# Antibody recognition of a fungal DRBM domain-containing protein

The target is a DRBM domain-containing protein from Omphalotaceae, or possibly one domain of it: MNPILPSPLISTISLSMDEFVHALNNLAQSRHLTVYYSDTHTGTQHAGVWLSIVYINGVEHGRGTGTSRKDAHAAAAKEALRVLELV

The starting binder is an antibody Fv with heavy and light variable domains: VH: EVKLVESGGGLVQPGGSLKLSCATSGFTFSDYGMYWVRQNSEKRLEWVAFISADGSEKFYADIVKGRFTISRDNAKNTLYLQMSRLKSEDTAMYYCTRGQYKPGQISLGGGQSNDWGQGTLVTVSA VL: DIQMTQTTSSLSASLGDRVTISCRASQDVVQFLNWYQQKPDGTVKLLIFYADELNSGVPSRFSGSGSGTDYSLTISNLEQEDIATYFCQQIRSRPRTFGGGTKLEIL

Predicted complex (target, then binder):
Amino acid sequence: MNPILPSPLISTISLSMDEFVHALNNLAQSRHLTVYYSDTHTGTQHAGVWLSIVYINGVEHGRGTGTSRKDAHAAAAKEALRVLELV
Amino acid sequence: EVKLVESGGGLVQPGGSLKLSCATSGFTFSDYGMYWVRQNSEKRLEWVAFISADGSEKFYADIVKGRFTISRDNAKNTLYLQMSRLKSEDTAMYYCTRGQYKPGQISLGGGQSNDWGQGTLVTVSA
Amino acid sequence: DIQMTQTTSSLSASLGDRVTISCRASQDVVQFLNWYQQKPDGTVKLLIFYADELNSGVPSRFSGSGSGTDYSLTISNLEQEDIATYFCQQIRSRPRTFGGGTKLEIL
């Protein structure tokens, strides 16, 4: 996925995971809100899972899991955007 | 010009059913999530239901869950609310409203509905 | 669910006045809050979104402020057309709950 491609007509199935984190950061920046992720790894290093919880001004807005921290961040950001009905 | 027109309201007995429609024009209907909001005789506004742009996600207020079904036909640009087992507390003016809920289209400062229909009245009386 | 409270249900003021309508949330809504105007004929307009952003076409005499759980809509220089009921709505989480409304009448 091209990380800097502006894609105003991206279909609902083909969203890049990097775009969710970027969109949430842009919203927070434009509103002067602080975004913070709390990351926790559970299980063994080879069979474990990352959990990320995203906070906006200290208020939880989403949670996500993934096999990497990056994927967990994107999942948490996606959930936050869905809860805010921005995606 | 964005246009939302509700229909299908009327007088119904408790336990009855109605299907509301909202005909839309002036925008690409399939790009937007949609809501039903109702206003009772005491003028209190209550969110009723939401459906995502592609229809894959639906959410309901607890007080209507299991009795109401939100749906959409993107080919006909029409939103629906199937109501069953109606109660007197369901008496209200029902509005359809346009949200901005399209996965894959992210807009800073956007996504708020600013378009409401005129409403259709549902009266549930014994 | 997040409860939204507008403790003032009715308010009277004179033309040209400045009025402030309050809205309190049961939880921090992080400025994810809208204000709506409902005219006596039933038509509803979005005035303010994200607590303080003026919607397109809304006169500049309307403004919003607040953070956390406490929010306000201010109308300066009241005009006759401002006779309406004003509602807040949190949009932080589902369900998108509304305040009970504040009816504004002009003396």
């Amino acid at each position: 996925m091209n990380p800097i491609l502006p894609s105003p007509l991206i279909s609902t199935i083909s969203l890049s995971m990097d775009e969710f984190v970027h969109a949430l950061n842009n919203l927070a920046q434009s509103r002067h809100l602080t975004v913070y992720y709390s990351d926790t790894h559970t299980g063994t290093q080879h069979a474990g899972v990352w959990l990320s919880i995203v906070y906006i001004n200290g208020v939880e807005h989403g949670r996500g899991t993934g096999t990497s921290r990056k994927d967990a961040h994107a999942a948490a950001a996606k959930e936050a955007l869905r809860v805010l009905e921005l995606v | 010009e964005v246009k939302l027109v509700e229909s299908g309201g009327g007088l119904v007995q408790p336990g009855g059913s109605l299907k509301l429609s909202c005909a839309t024009s002036g925008f690409t209907f399939s790009d937007y999530g949609m809501y039903w909001v109702r206003q009772n005789s005491e003028k209190r506004l209550e969110w009723v239901a939401f459906i995502s742009a592609d229809g894959s996600e639906k959410f309901y207020a607890d007080i209507v869950k299991g009795r109401f079904t939100i749906s959409r036909d993107n080919a006909k640009n029409t939103l629906y609310l199937q109501m069953s087992r109606l109660k007197s507390e369901d008496t209200a003016m029902y509005y359809c409203t346009r949200g901005q809920y399209k996965p894959g289209q992210i807009s800073l400062g956007g996504g708020q509905s600013n378009d409401w229909g005129q409403g259709t009245l549902v009266t549930v009386s014994a | 669910d997040i409860q939204m409270t507008q403790t003032t249900s009715s308010l009277s003021a004179s033309l040209g006045d400045r009025v402030t309508i309050s809205c309190r949330a049961s939880q921090d809504v992080v400025q994810f809050l809208n204000w709506y105007q409902q005219k006596p004929d039933g038509t509803v307009k979005l005035l303010i979104f994200y607590a303080d952003e003026l919607n397109s076409g809304v006169p500049s005499r309307f403004s919003g402020s607040g953070s956390g759980t406490d929010y306000s809509l201010t109308i300066s220089n009241l005009e006759q057309e401002d006779i309406a009921t004003y509602f807040c709505q949190q949009i932080r989480s589902r369900p998108r709950t509304f305040g009970g409304g504040t009816k504004l009448e002009i003396l």

Residues are numbered sequentially along each chain, not by an antibody scheme, and binder residues are marked heavy or light. Every structure and binding effect described here comes from prediction rather than experiment.

The site combines a largely nonpolar patch with several charged side chains. Target Leu27 and Leu84 in helices, Leu33 in a loop, and Ile56, Val59 and His61 in strands make up the patch, which meets light Val30, Phe32 and Arg92, among others. Target Glu85 touches heavy Tyr35 and Phe50 and forms salt bridges with light Arg94 and Arg96. Target Arg31 pairs with light Asp52 and Glu53, and target Arg82 with heavy Glu57.

Each design is made from, and compared with, the best so far, called the incumbent.

## 1. Heavy Gly104 to Ile

Heavy Gly104 to Ile, in CDR-H3, is predicted to be tolerated, scoring about level with the starting design, which remains the incumbent. Glycine only grazes target Leu15, whereas isoleucine rests against target Ala23. There appears to be room for a branched side chain, but filling it brings no clear benefit.

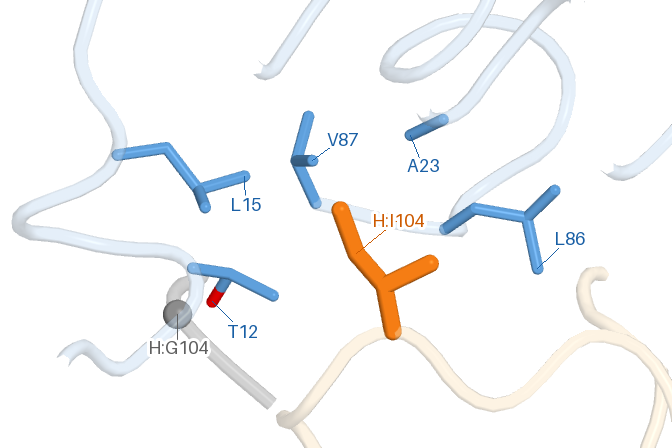
Heavy Gly104 to Ile near target Leu15 and Ala23, with the old binder laid onto the new pose, the old residue gray, the new orange and the target blue. Each close-up shows one of several predicted models, with close polar atoms joined by dashes; some don't hold up in repeat predictions, and the text doesn't count them.

## 2. Light Phe32 to Leu

With light Phe32 to Leu, in CDR-L1, the design scores far below the incumbent. The phenylalanine lies among target Leu27, Leu33, Ile56, His61 and Leu84; with leucine, the complex cannot be modelled reliably. Since leucine is also hydrophobic, the patch probably needs the breadth and flat shape of the ring.

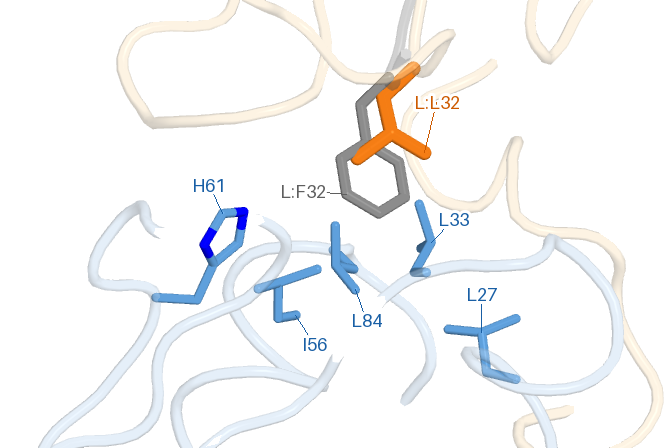
Light Phe32 to Leu among target Leu27, Leu33, Ile56, His61 and Leu84.

## 3. Light Arg94 to Gln

The CDR-L3 substitution light Arg94 to Gln is predicted to be severely damaging. Arginine both pairs with target Glu85 and donates a hydrogen bond to the backbone of target Arg82. The glutamine design has no dependable placement on the target, plausibly because a shorter, neutral side chain cannot do both jobs.

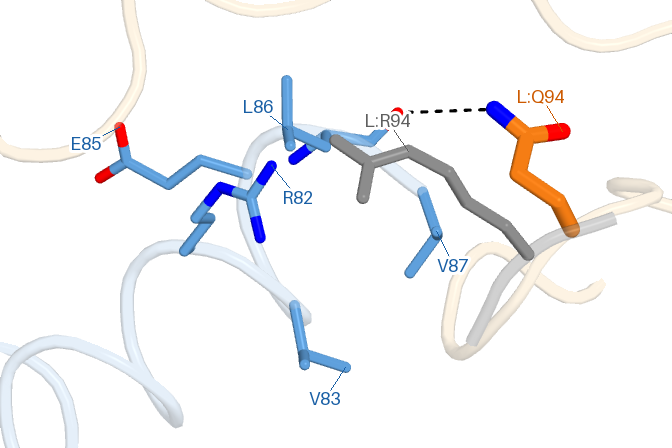
Light Arg94 to Gln beside target Arg82, Val83 and Glu85.

## 4. Heavy Ile106 to Val

Heavy Ile106 to Val, in CDR-H3, scores about the same as the incumbent and is not kept. Valine preserves the contact with target Ala23 and also meets target Leu86. Either branched, nonpolar side chain seems adequate against this part of the helix.

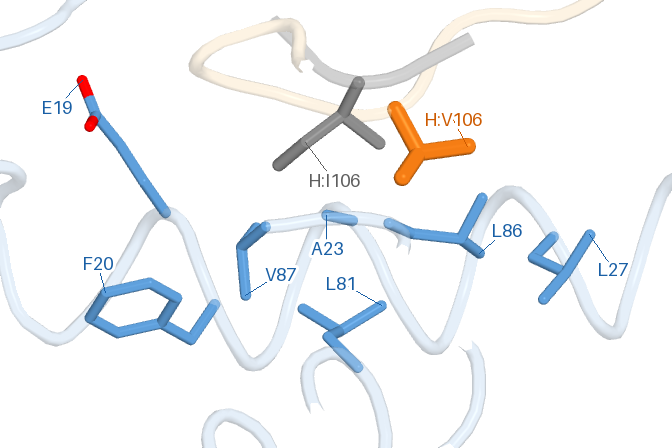
Heavy Ile106 to Val, with target residues including Ala23, Leu27 and Leu86.

## 5. Heavy Ser52 to Arg

In CDR-H2, heavy Ser52 to Arg is predicted to be advantageous, and this design becomes the incumbent. Serine has no lasting contact with the target. Arginine lies along target Arg82 and forms hydrogen bonds to the backbone of target Arg82 and Val87. Its reach apparently outweighs both the closeness of two positive charges and the loss of packing between light Arg96 and target Glu85.

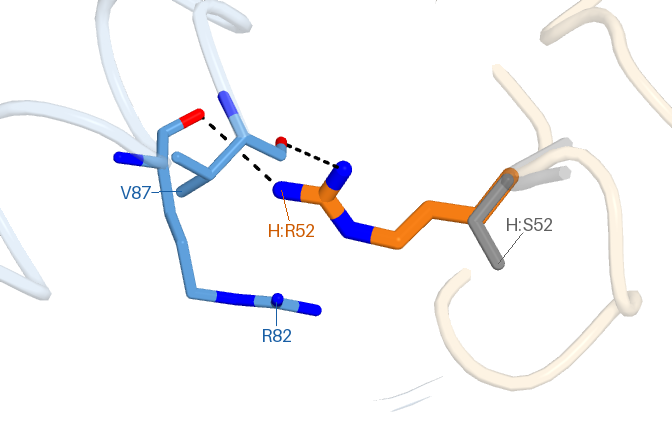
Heavy Ser52 to Arg beside target Arg82 and Val87.

## 6. Heavy Gly109 to Arg

A design with heavy Gly109 to Arg, in CDR-H3, scores above the incumbent and replaces it, carrying heavy Arg52 forward too. Glycine and arginine alike only brush target Glu85 and Leu86, so the contacts do not explain the gain. Longer-range attraction to the glutamate is one possibility.

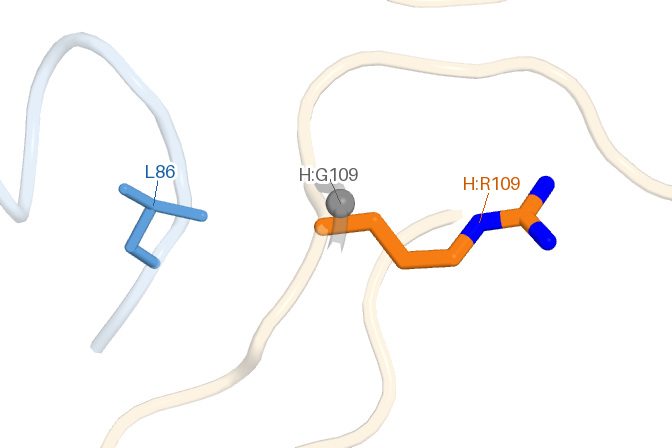
Heavy Gly109 to Arg near target Leu86.

## 7. Heavy Tyr35 to Lys

Heavy Tyr35 to Lys, in CDR-H1, is predicted to be damaging. Tyrosine packs against target Glu85 and hydrogen-bonds to it, while lysine offers a salt bridge instead. Elsewhere, light Phe32 gains contact with target Ile56, and heavy Ile106 loses target Leu15. The glutamate already has positive partners on the light chain, so another charge may be worth less than a well-fitted ring and hydroxyl.

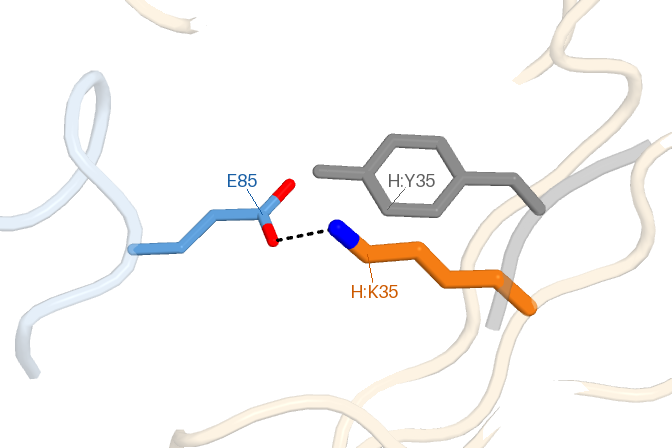
Heavy Tyr35 to Lys beside target Glu85.

## 8. Heavy Asp31 to Asn

Heavy Asp31 to Asn is predicted to be tolerated, with no clear gain, and the incumbent stands. Neither side chain engages the target steadily from this CDR-H1 position, which probably explains why removing the charge matters little.

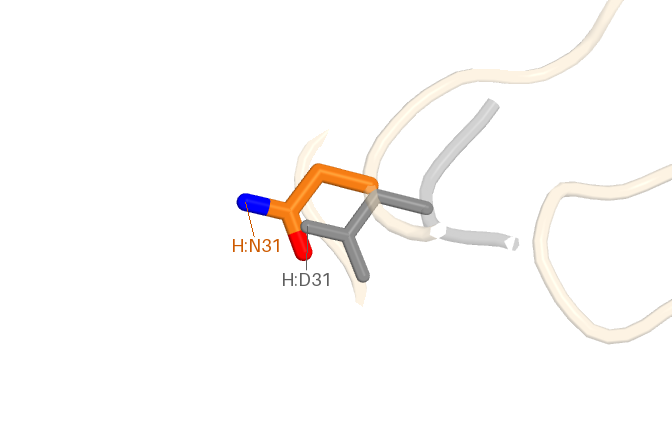
Heavy Asp31 to Asn, with no target residue close enough to draw.

## 9. Heavy Lys102 to Phe, heavy Gly111 to Lys, light Tyr50 to Ile

Together, heavy Lys102 to Phe, heavy Gly111 to Lys and light Tyr50 to Ile score far below the incumbent. Heavy Phe102 still meets target Val87, and light Ile50, in CDR-L2, retains the packing and backbone hydrogen bond with target Arg31. Heavy Lys111 loses glycine's faint contact with target Leu84 and Glu85.

Elsewhere in CDR-H3, heavy Ile106 leaves target Val87, and heavy Ser107 loses its backbone-to-backbone hydrogen bond with target Leu86. New contacts, from heavy Leu108 to target Leu27 and from light Arg96 to the backbone of target Leu84, do not compensate. A shifted loop may be responsible, but no single substitution can be blamed.

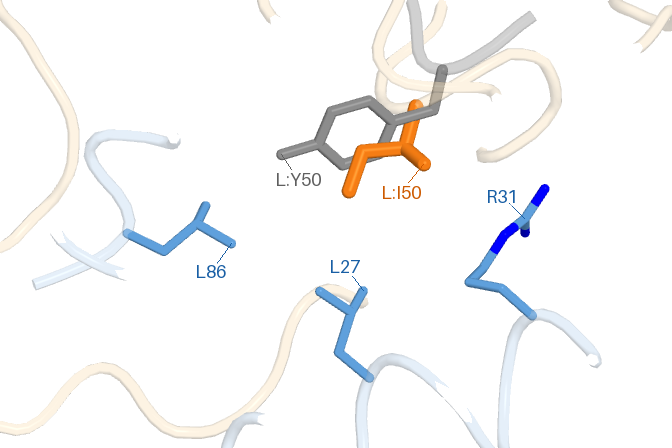
Light Tyr50 to Ile near target Leu27, Arg31 and Leu86.

## 10. Heavy Arg52 to Asp, heavy Gly110 to Val, light Phe32 to Asn

Combining heavy Arg52 to Asp, heavy Gly110 to Val and light Phe32 to Asn is predicted to be severely damaging. No trustworthy arrangement of the complex emerges. The design gives up the arginine that reaches target Arg82 and Val87, a CDR-H3 glycine skirting target Leu84 through Leu86, and the ring against target Leu27, His61 and Leu84. Design 2 suggests that losing the ring could suffice, although the effects are not separated here.

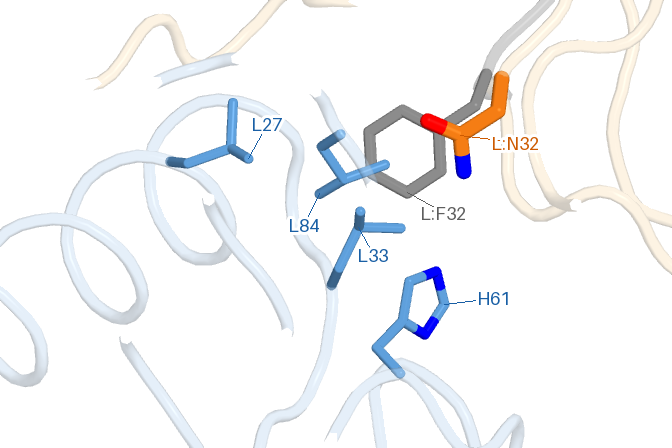
Light Phe32 to Asn, laid onto the earlier design's pose, among target Leu27, Leu33, His61 and Leu84.

## 11. Heavy Tyr35 to Leu, heavy Gly110 to Trp, light Tyr50 to Phe

The design bearing heavy Tyr35 to Leu, heavy Gly110 to Trp and light Tyr50 to Phe scores far below the incumbent. Tryptophan adds packing against target Leu27 and Leu86. However, heavy Leu35 no longer holds target Glu85, and light Phe50 stays against target Arg31 without the backbone hydrogen bond. Losing heavy Tyr35 is a plausible cost, as in design 7, though the bulky tryptophan may also strain its loop.

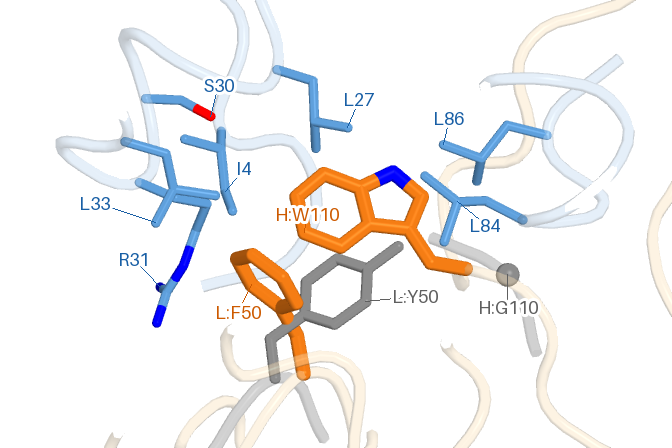
Heavy Gly110 to Trp and light Tyr50 to Phe, with target residues including Leu27, Arg31 and Leu86.

## 12. Heavy Asp31 to Asn, heavy Tyr101 to Ile, light Gln31 to Ile

As a set, heavy Asp31 to Asn, heavy Tyr101 to Ile and light Gln31 to Ile are predicted to be advantageous, and all pass into the new incumbent. Neither heavy position has a steady target contact before or after. In CDR-L1, glutamine's hydrogen bond to target Arg31 gives way to isoleucine packing against target Arg31 and Leu33.

Target Arg31 also loses its salt bridge with light Asp52 and its backbone hydrogen bond with light Tyr50, while light Val30 leaves target Ile56. Nonpolar contact with the leucine and the arginine's hydrocarbon stem may repay these losses, but the heavy substitutions could contribute indirectly.

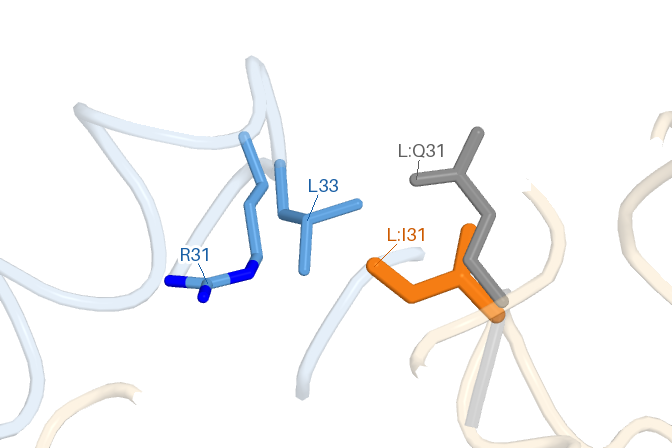
Light Gln31 to Ile beside target Arg31 and Leu33.

## 13. Heavy Glu57 to Arg

Heavy Glu57 to Arg, a charge reversal in CDR-H2, scores roughly level with the incumbent and is not adopted. A salt bridge with target Arg82 is replaced by two neighbouring positive charges. The original pair seems to contribute little, perhaps because water screens it.

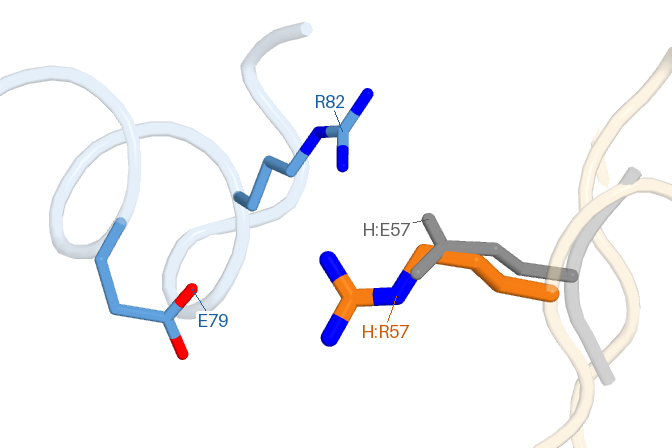
Heavy Glu57 to Arg near target Glu79 and Arg82.

## 14. Heavy Tyr32 to Ala, heavy Phe50 to Ile, light Arg92 to Ile

Heavy Tyr32 to Ala, heavy Phe50 to Ile and light Arg92 to Ile are jointly predicted to be highly damaging. Heavy position 32 has no lasting target contact in either form, and heavy Ile50 still meets target Glu85. In CDR-L3, light Ile92 keeps target His61 but loses target Val59. Hydrogen bonds also vanish between heavy Tyr35 and target Glu85, and between the backbones of heavy Ser107 and target Leu86. Some of the harm may therefore act through unchanged residues.

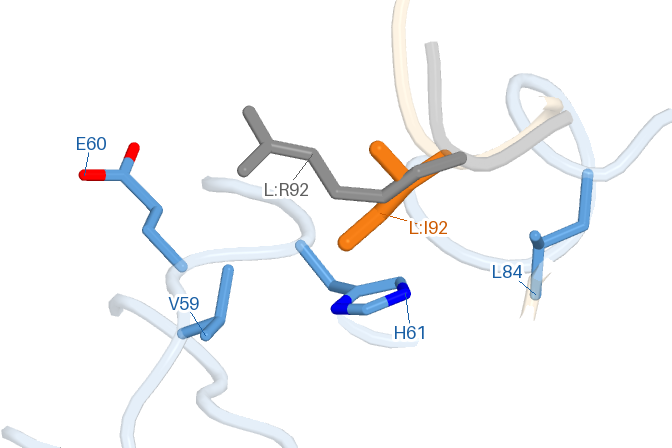
Light Arg92 to Ile near target Val59, Glu60, His61 and Leu84.

## 15. Light Val30 to Gly, light Phe32 to Ile, light Arg96 to Lys

With light Val30 to Gly, Phe32 to Ile and Arg96 to Lys, the design scores far below the incumbent. Its position on the target is too uncertain to assign contacts. In the incumbent, light Val30 covers target Leu33, Asn57 and Val59, light Phe32 occupies the adjoining patch, and light Arg96 links target Glu85 to the backbone of target Val83. Glycine removes a side chain, isoleucine lacks the ring, and lysine keeps the charge without arginine's spread of hydrogen-bond donors. Any of these could contribute.

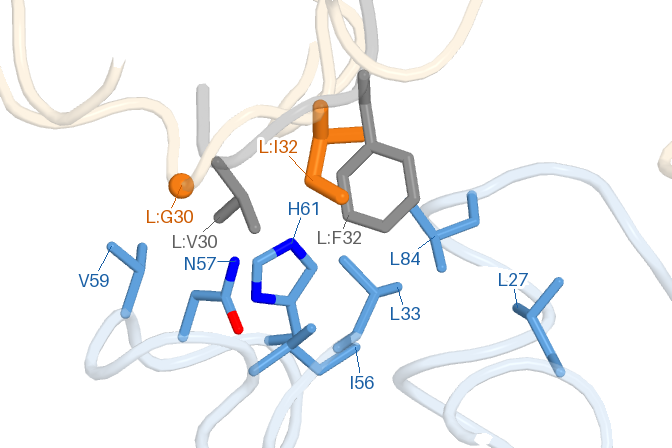
Light Phe32 to Ile and Val30 to Gly, with target residues including Leu27, Leu33, Val59 and His61.

## The resulting antibody

Design 12 is the best overall and scores far above the start. It carries heavy Asp31 to Asn, Ser52 to Arg, Tyr101 to Ile and Gly109 to Arg, plus light Gln31 to Ile, and its interface is predicted with confidence.

Its sequence is: VH: EVKLVESGGGLVQPGGSLKLSCATSGFTFSNYGMYWVRQNSEKRLEWVAFIRADGSEKFYADIVKGRFTISRDNAKNTLYLQMSRLKSEDTAMYYCTRGQIKPGQISLRGGQSNDWGQGTLVTVSA VL: DIQMTQTTSSLSASLGDRVTISCRASQDVVIFLNWYQQKPDGTVKLLIFYADELNSGVPSRFSGSGSGTDYSLTISNLEQEDIATYFCQQIRSRPRTFGGGTKLEIL

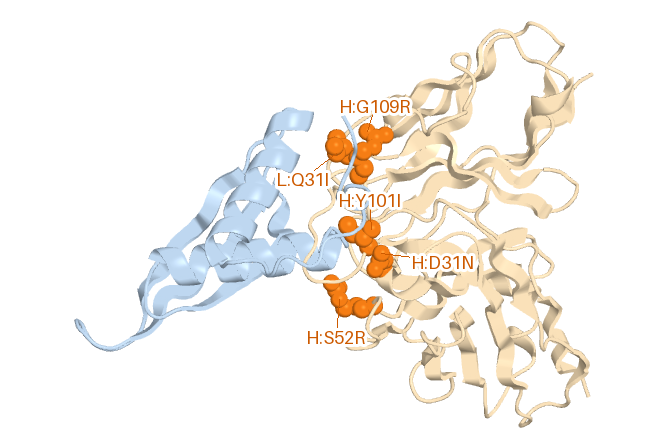
The whole final complex, with the target pale blue, the binder pale orange and side chains that differ from the start as orange spheres.

## What this target wants from a binder

On the nonpolar patch, the predictions favor an aromatic ring at light position 32, against target Leu27, Ile56, His61 and Leu84. Every design replacing this phenylalanine scores far lower. Light Val30, Ile31 and Arg92 extend the packing, though their support comes only from combined substitutions.

Around target Glu85, the predictions favor heavy Tyr35 for packing and hydrogen bonding, with arginines that also reach the target backbone: light Arg94 and, less certainly, light Arg96. Arginine is likewise favored at heavy position 52, where it reaches the backbone of target Val87, and at heavy position 109, for unclear reasons.

Heavy positions 31, 57, 104 and 106 are predicted to tolerate the single substitutions tried. The changes to avoid are replacing the rings of light Phe32 or heavy Tyr35, trading light Arg94 for a shorter neutral residue, and probably disturbing the backbone pairing of heavy Ser107 with target Leu86.